# Designing a minibinder for a DUF4760 domain-containing protein

The target is a DUF4760 domain-containing protein from Hyphomicrobiales.

Target sequence: MSAIGVTATVFWSARIARRRATLDLLLNEQTNETAVSERTRFIDLKKKGDLGPWATTQNENAPELEALRATLNRYELVAIGIKDGIIDGNLYKRYCRTTFVKDWLAVKPFVVQLRATHKVPTFYSELEALAKAWANKEEKPHV

Starting binder sequence: MEAFLKSGSPSAKRYKKFAKKLAKKVKKDPDQSGDAPLDELVAENGLTPEEKQIIGYALIKALA

The predicted pose of the binder on its target:
Amino acid sequence: MSAIGVTATVFWSARIARRRATLDLLLNEQTNETAVSERTRFIDLKKKGDLGPWATTQNENAPELEALRATLNRYELVAIGIKDGIIDGNLYKRYCRTTFVKDWLAVKPFVVQLRATHKVPTFYSELEALAKAWANKEEKPHV
Amino acid sequence: MEAFLKSGSPSAKRYKKFAKKLAKKVKKDPDQSGDAPLDELVAENGLTPEEKQIIGYALIKALA
Repeated sequence: MSAIGVTATVFWSARIARRRATLDLLLNEQTNETAVSERTRFIDLKKKGDLGPWATTQNENAPELEALRATLNRYELVAIGIKDGIIDGNLYKRYCRTTFVKDWLAVKPFVVQLRATHKVPTFYSELEALAKAWANKEEKPHV
Repeated sequence: MEAFLKSGSPSAKRYKKFAKKLAKKVKKDPDQSGDAPLDELVAENGLTPEEKQIIGYALIKALA
């Protein structure tokens, strides 16, 4: 097997592995009881409105704050995984683009306040970068 | 869930039909993703959370 043939096989195998890992991630989000429960809690939280105040809440163990952190941490890891080529960004985007961007818009007041309060400007920066990249024409002014 | 969708039952065929319809919708619009039209379909047909879960699974497979 030539050096070109070995290189092509490794590259193609990595692409297949990335797509399989991404498929497994998305299917797990649909079937895992904990993931489904966390998604439901987050949706209920969004319906109540304005998430900014959660960044300074004294109730640090509130289930609402837990759901908010879990959602943000998962999206940040997805964004990192896409950037590093571990997650197939095109496949993930094809199912999740709208939810990802809309959820960023909903949590942005929380993240901005969190960064200001803790003086850490990089909290959830990968999530933000990805939302900006995936925003359509109507969404771009608000991300 | 894979075994149910392969079962050929009337319910499994119905859910796969919904998933194919949604996948076509996603392919026609570059700004569309599967998640929003799935939510619309659930609302329009009065589907349960369990039915949404099954259709979502089939949709993700169809988009891959």

All structures and binding outcomes here are computed predictions, and none has been checked by experiment.

## Binder helices 3 and 4

The first design makes the change K61L in binder helix 4. The modeled complex suggests that binding is about the same as for the starting sequence, which serves as the reference. The lysine already lies against target L23 and L27, and leucine meets the same pair, while binder M1 loses contact with target T31. The nonpolar stem of lysine probably does much of what leucine can do here. The change is not kept.

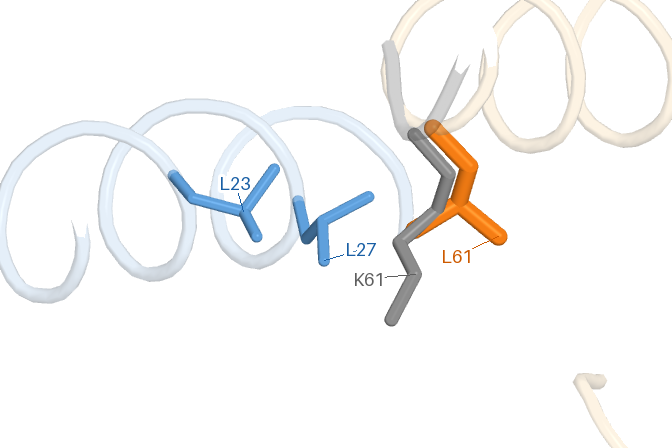
K61L beside target L23 and L27, with the old side chain in gray, the new one in orange and target residues in blue. Only one of the repeated predictions is pictured each time, with dashes for its possible hydrogen bonds; the text counts only contacts that most of the models share.

Binding under D35Y, in helix 3, is predicted to be impaired. The aspartate hydrogen-bonds to both the backbone and side chain of target T99, rests against Y95 and C96, and pairs its own backbone with that of Y95. With tyrosine, the binder cannot be placed reliably on the target. A bulky ring is presumably a poor substitute for a small hydrogen-bond acceptor, and D35 stays.

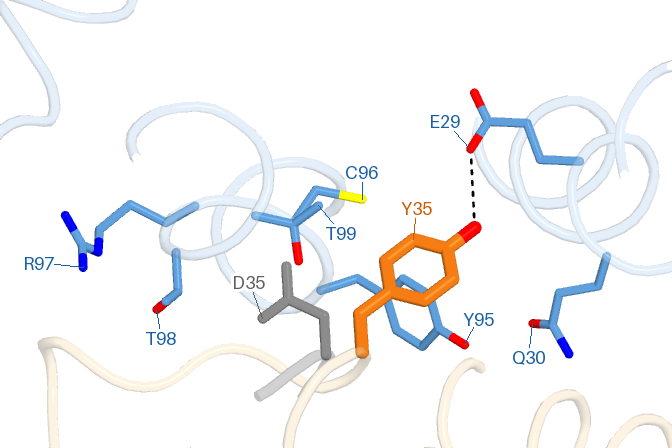
D35Y with target Q30 and the stretch from Y95 to T99.

If the binder takes the change G56A in helix 4, it is expected to bind more strongly. Glycine only grazes target Q30 and Y95, whereas alanine sits against Q30. Binder S33 gives up a hydrogen bond to the backbone of target R97. The added methyl group likely fills a small gap, and alanine may also steady the helix. This design becomes the reference.

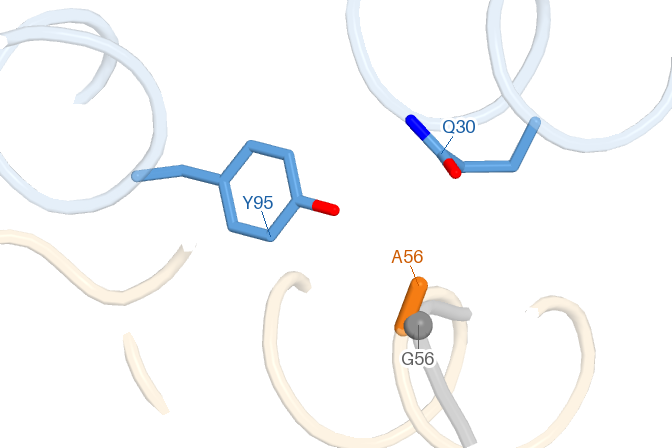
G56A with target Q30 and Y95.

Modeling suggests that A62L, farther along helix 4, leaves binding essentially unchanged. Neither alanine nor leucine makes a lasting contact with the target from this position, so the extra nonpolar surface seems to have no partner. The reference keeps A62.

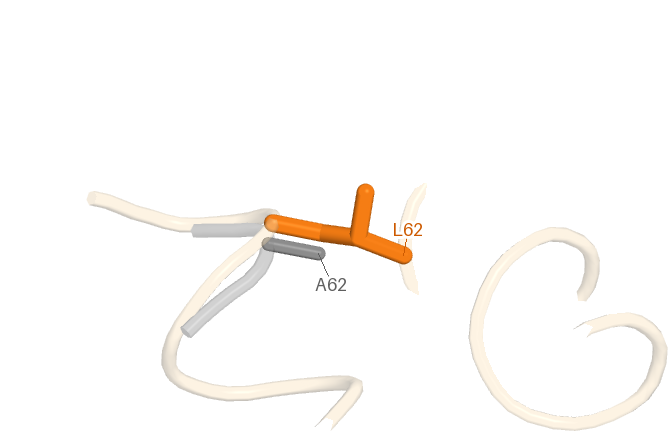
A62L, with no target residue near enough to be drawn.

Under I60W, also in helix 4, predicted binding is severely impaired. The isoleucine bridges two parts of the target, touching L26, L27 and Q30 in one and Y95 in the other. The tryptophan design yields no dependable bound arrangement, which suggests that the space between them cannot hold an indole ring. I60 is retained.

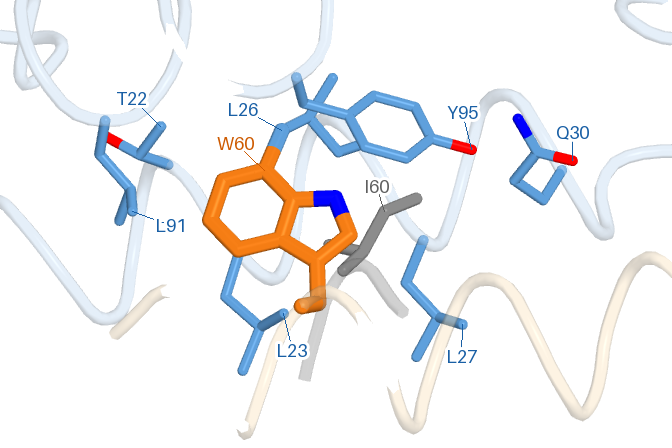
I60W among target residues including L26, L27, Q30 and Y95.

With P37D in helix 3, the binder is predicted to bind more strongly. The contacts do not explain why, since neither residue touches the target consistently. Elsewhere, binder K27 comes close to the similarly positive target R94, and binder S33 no longer rests on target Y95. Aspartate may suit the backbone near the start of this helix better than proline, though that is a guess. The reference now carries G56A and P37D.

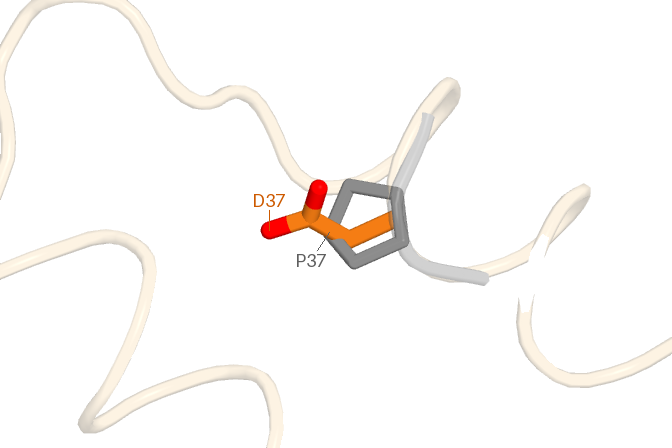
P37D, with no target residue close enough to show.

## Target Y95 and the neighboring helical surface

The modeled complex suggests that L59N, in helix 4, greatly loosens binding relative to the reference. Both side chains touch target Y95, and the close approach of binder K27 to target R94 disappears. Since the Y95 contact survives, its quality is the likely issue: a polar amide is costly to take out of water and covers an aromatic ring less well than leucine. The change is dropped.

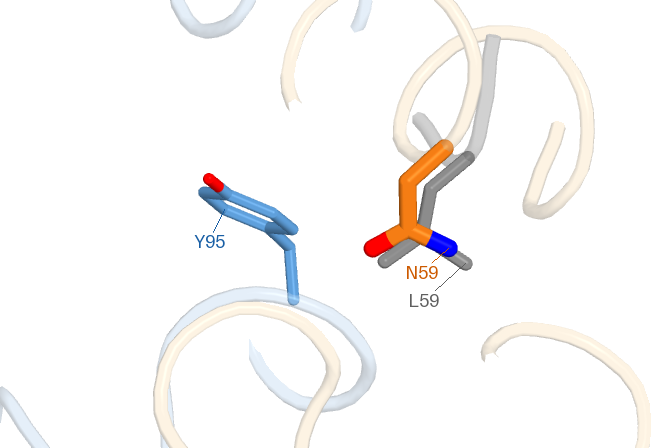
L59N next to target Y95.

Computed binding under D35I is sharply impaired, and the design has no trustworthy placement on the target. Isoleucine cannot make the side-chain hydrogen bonds that aspartate offers target T99, and its branching may crowd the backbone pairing with Y95. Taken with the tyrosine result, this points to a need for a compact polar group at this spot in helix 3. D35 remains.

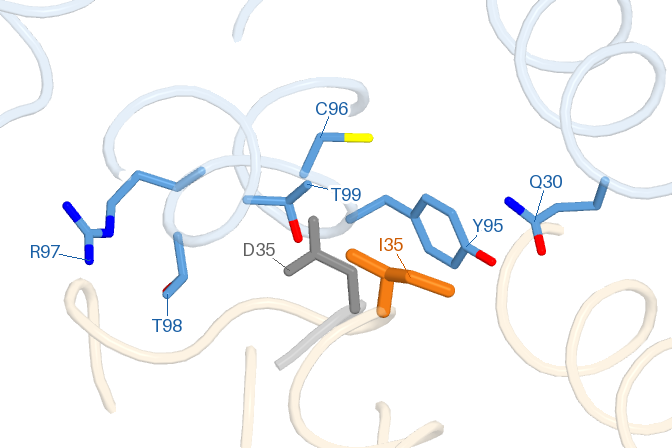
D35I with target Q30 and residues Y95 through T99.

If K61L is made in the current reference, the binder is expected to hold the target more strongly. In this background the lysine touches only target L27, while leucine reaches both L23 and L27. Binder D31 also gains a hydrogen bond to target N136, and binder S33 rests on target Y95 again and bonds to its backbone. Binder K27 no longer sits close to target R94, although binder G34 loses its backbone bond to target Y95.

The same change is neutral in the starting sequence, where lysine already reaches both target leucines. Recovering L23 may therefore account for the difference, perhaps together with the shifts elsewhere. K61L joins G56A and P37D in the reference.

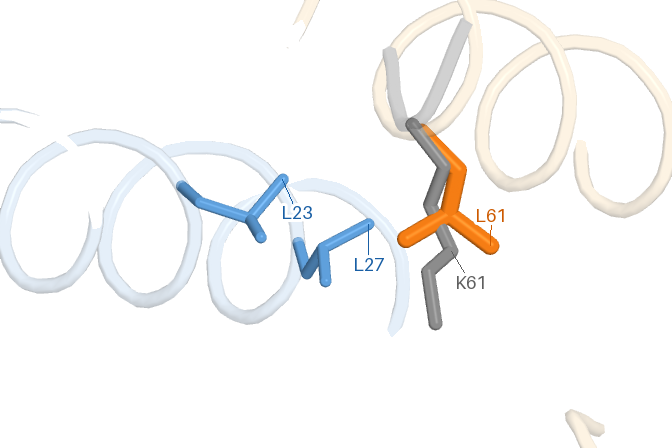
K61L with target L23 and L27.

According to the model, A56F loosens binding by a wide margin. Alanine fits against target Q30, but with phenylalanine no convincing complex emerges. Glycine, alanine and phenylalanine together suggest that this part of helix 4 lies close to the target, with room for a methyl group but not a ring. A56 is kept.

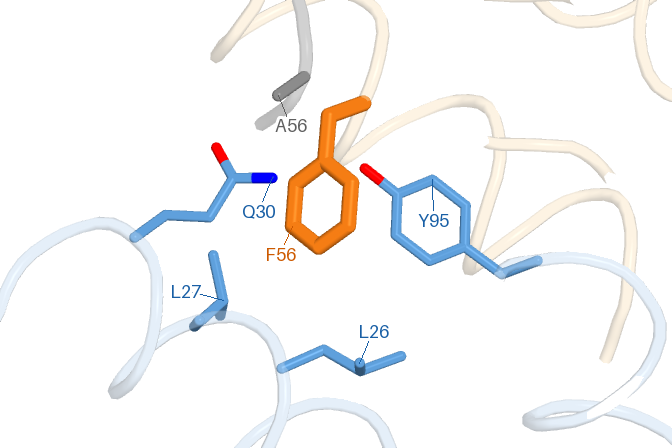
A56F with target L26, L27, Q30 and Y95.

## The binder's 31–33 loop and position 59

Binding under D31E, in the loop before helix 3, is predicted to be roughly preserved. Aspartate hydrogen-bonds to target R97 through its backbone, and both touches and bonds to target N136. The longer glutamate gives up these contacts and only brushes R97. They apparently contribute little on balance, and the reference stays as it is.

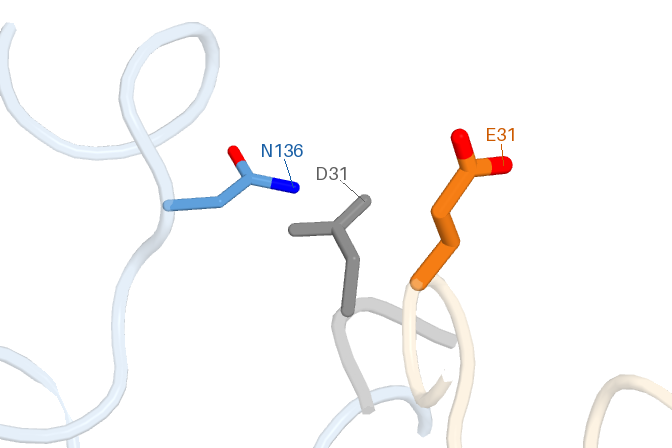
D31E near target N136.

If the binder is changed by L59Y, it is expected to bind far less strongly. Tyrosine still lies against target Y95, and binder L63 picks up a contact with target L91. In the loop, however, binder D31 parts from target N136, and the backbone of binder S33 loses its hydrogen bond to target T98. The larger side chain may shift how the binder sits, with effects well beyond helix 4. L59 stays.

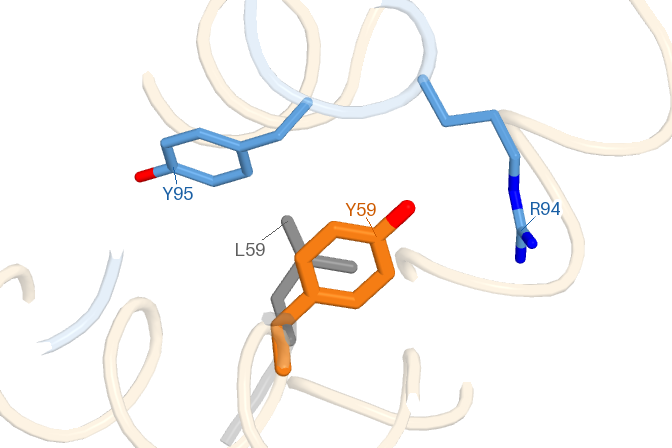
L59Y with target R94 and Y95.

The modeled complex suggests that S33N, in the loop, loosens binding greatly. Serine hydrogen-bonds to the target backbone at Y95, R97 and T98 and to the T98 side chain, while nestling against Y95, C96 and R97. Asparagine replaces this network with a contact on target T98 and a hydrogen bond to T99.

Other contacts rearrange too. Binder E2 and D31 form salt bridges with target R20 and R97, respectively, and binder Q32 meets target R94. Packing is lost between binder D31 and target N136 and between binder A36 and target T98, as is the bond from binder Q53 to the target Q30 backbone. The short hydroxyl seems to fit a niche that an amide cannot, and the new salt bridges do not compensate. S33 is retained.

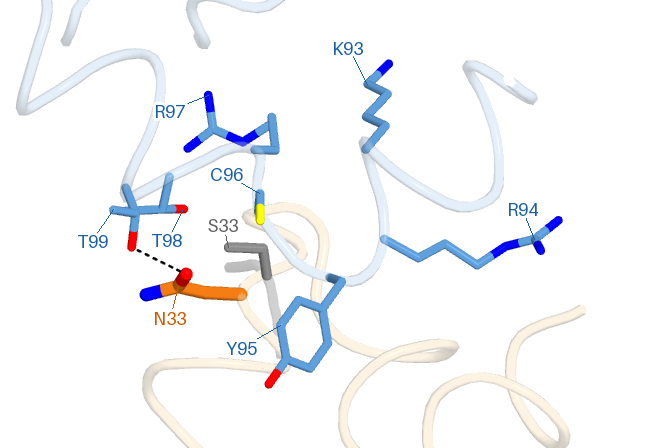
S33N along the target segment from K93 to T99.

Predicted binding under L59F is heavily impaired. Phenylalanine keeps the contact with target Y95, and binder S33 gains one with target T98. Binder D35, L63 and A64, however, lose their packing against target C96, R94 and L91, respectively. Because phenylalanine fares like tyrosine without having its hydroxyl, the ring's size or shape is the likelier problem for both. The change is not carried forward.

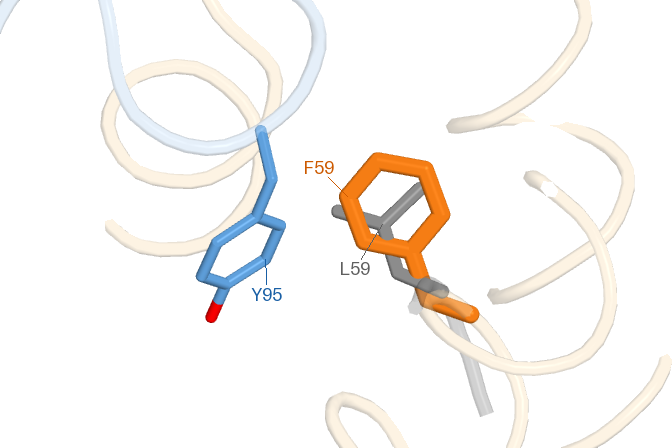
L59F beside target Y95.

With L59Q, the binder is predicted to bind much less strongly. Glutamine touches target Y95 as leucine does and even adds a hydrogen bond to it. Meanwhile, the backbones of binder L63 and A64 lose their bonds to target R94 and R19, and binder D31 loses its bond to target N136. Both amides and both aromatics do poorly at position 59, so it appears to need leucine's nonpolar character as well as its size. The reference keeps L59.

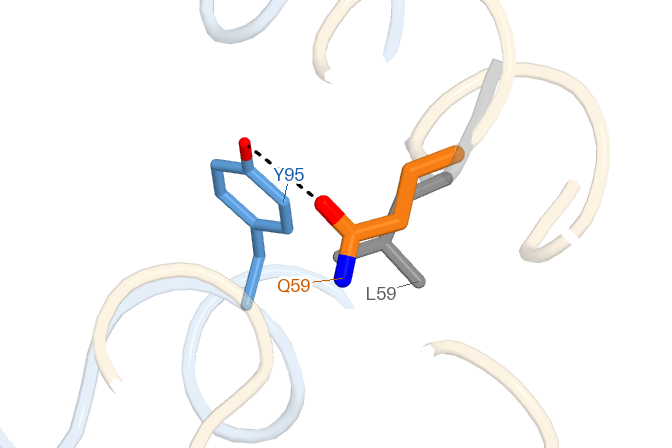
L59Q with target Y95.

## Backbone contacts around target R94 and R97

Modeling suggests that G34A, at the start of helix 3, makes little difference to binding. Glycine pairs its backbone with that of target R94. Alanine keeps that bond, adds one to target Y95 and leans on Y95 as well. In exchange, binder S33 no longer packs against target Y95, nor binder A64 against target L91. Gains and losses may simply cancel, and G34 remains.

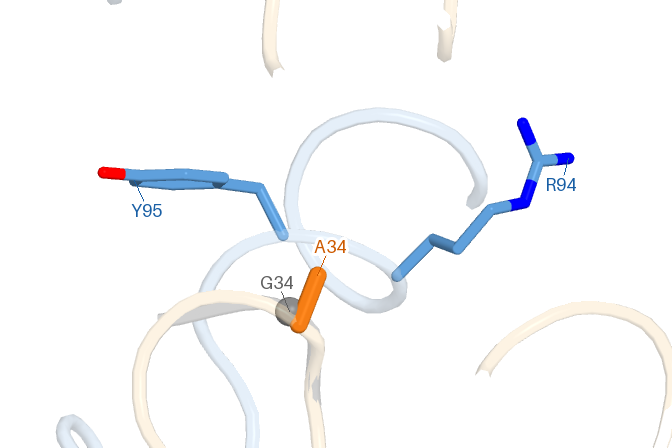
G34A with target R94 and Y95.

Binding under L63K, near the end of helix 4, is computed to be badly impaired. Leucine lies across target R94 and Y95, and its backbone hydrogen-bonds to R94. The lysine design cannot be positioned with confidence, so its contacts are unknown. Plausibly it gives up nonpolar packing while bringing a positive charge next to the arginine. L63 is kept.

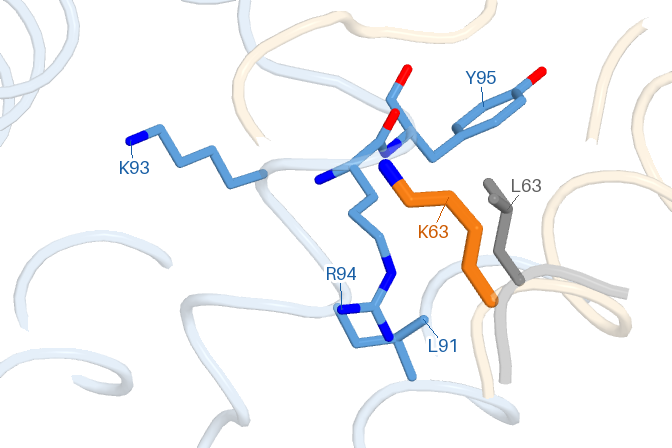
L63K laid onto the earlier design's pose, with target L91, K93, R94 and Y95.

If the loop takes the change D31N, the binder is expected to bind about as strongly as the reference. Asparagine keeps the backbone bond to target R97 and the hydrogen bond to target N136, though not the packing against N136. Binder L61 also loses touch with target L27. Together with D31E, this suggests that neither charge nor exact length is critical at binder position 31. The change is not adopted.

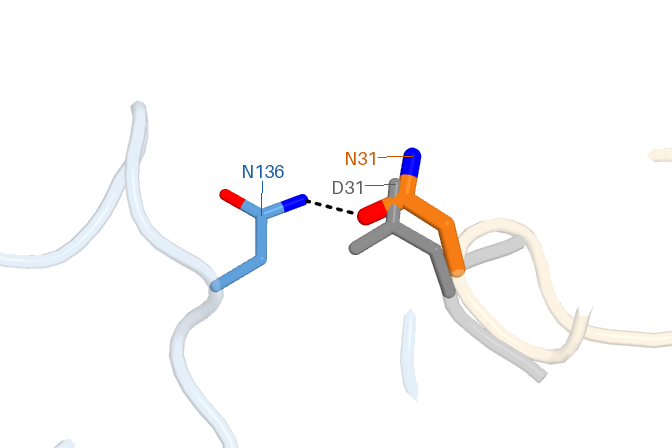
D31N near target N136.

## The interface as a whole

The best design combines P37D, G56A and K61L. Its interface is modeled with confidence, and it is predicted to bind far better than the starting binder.

Final binder sequence: MEAFLKSGSPSAKRYKKFAKKLAKKVKKDPDQSGDADLDELVAENGLTPEEKQIIAYALILALA

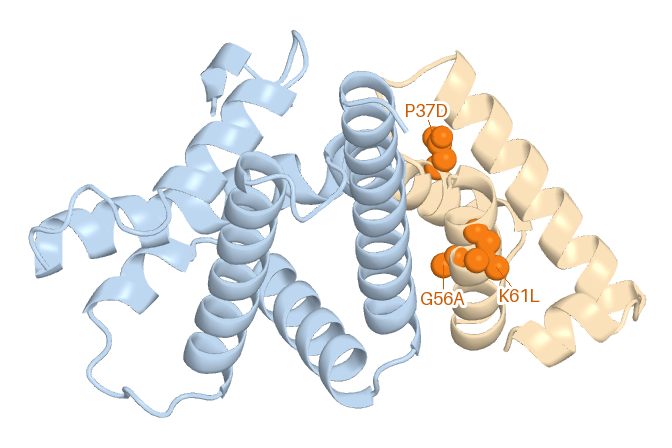
The final complex, with the target in pale blue, the binder in pale orange and the side chains that differ from the start as orange spheres.

The predictions favor a binder that meets this target with a polar patch and a nonpolar patch, which converge on target Y95. In the polar patch, binder residues 33 to 35 hydrogen-bond along target R94 to T99, largely to its backbone. Short polar side chains, serine at 33 and aspartate at 35, are preferred. Binder position 34 accepts glycine or alanine, and position 31 accepts aspartate, glutamate or asparagine. Aspartate is favored over proline at 37 despite making no steady contact.

The nonpolar patch lies on binder helix 4 and favors medium aliphatic side chains. Binder L59 and L63 cover target Y95, binder I60 spans from Y95 to target L26, L27 and Q30, and binder L61 meets target L23 and L27, although its advantage appears only with the other two changes in place. At binder position 56, alanine is the best fit tried against target Q30, while extra bulk at 62 adds nothing.

The predictions argue against aromatic rings at binder positions 35, 56, 59 and 60, isoleucine at 35, amides at 33 and 59, and lysine at 63 beside target R94. At these positions, a close fit appears to matter more than an added hydrogen bond or salt bridge.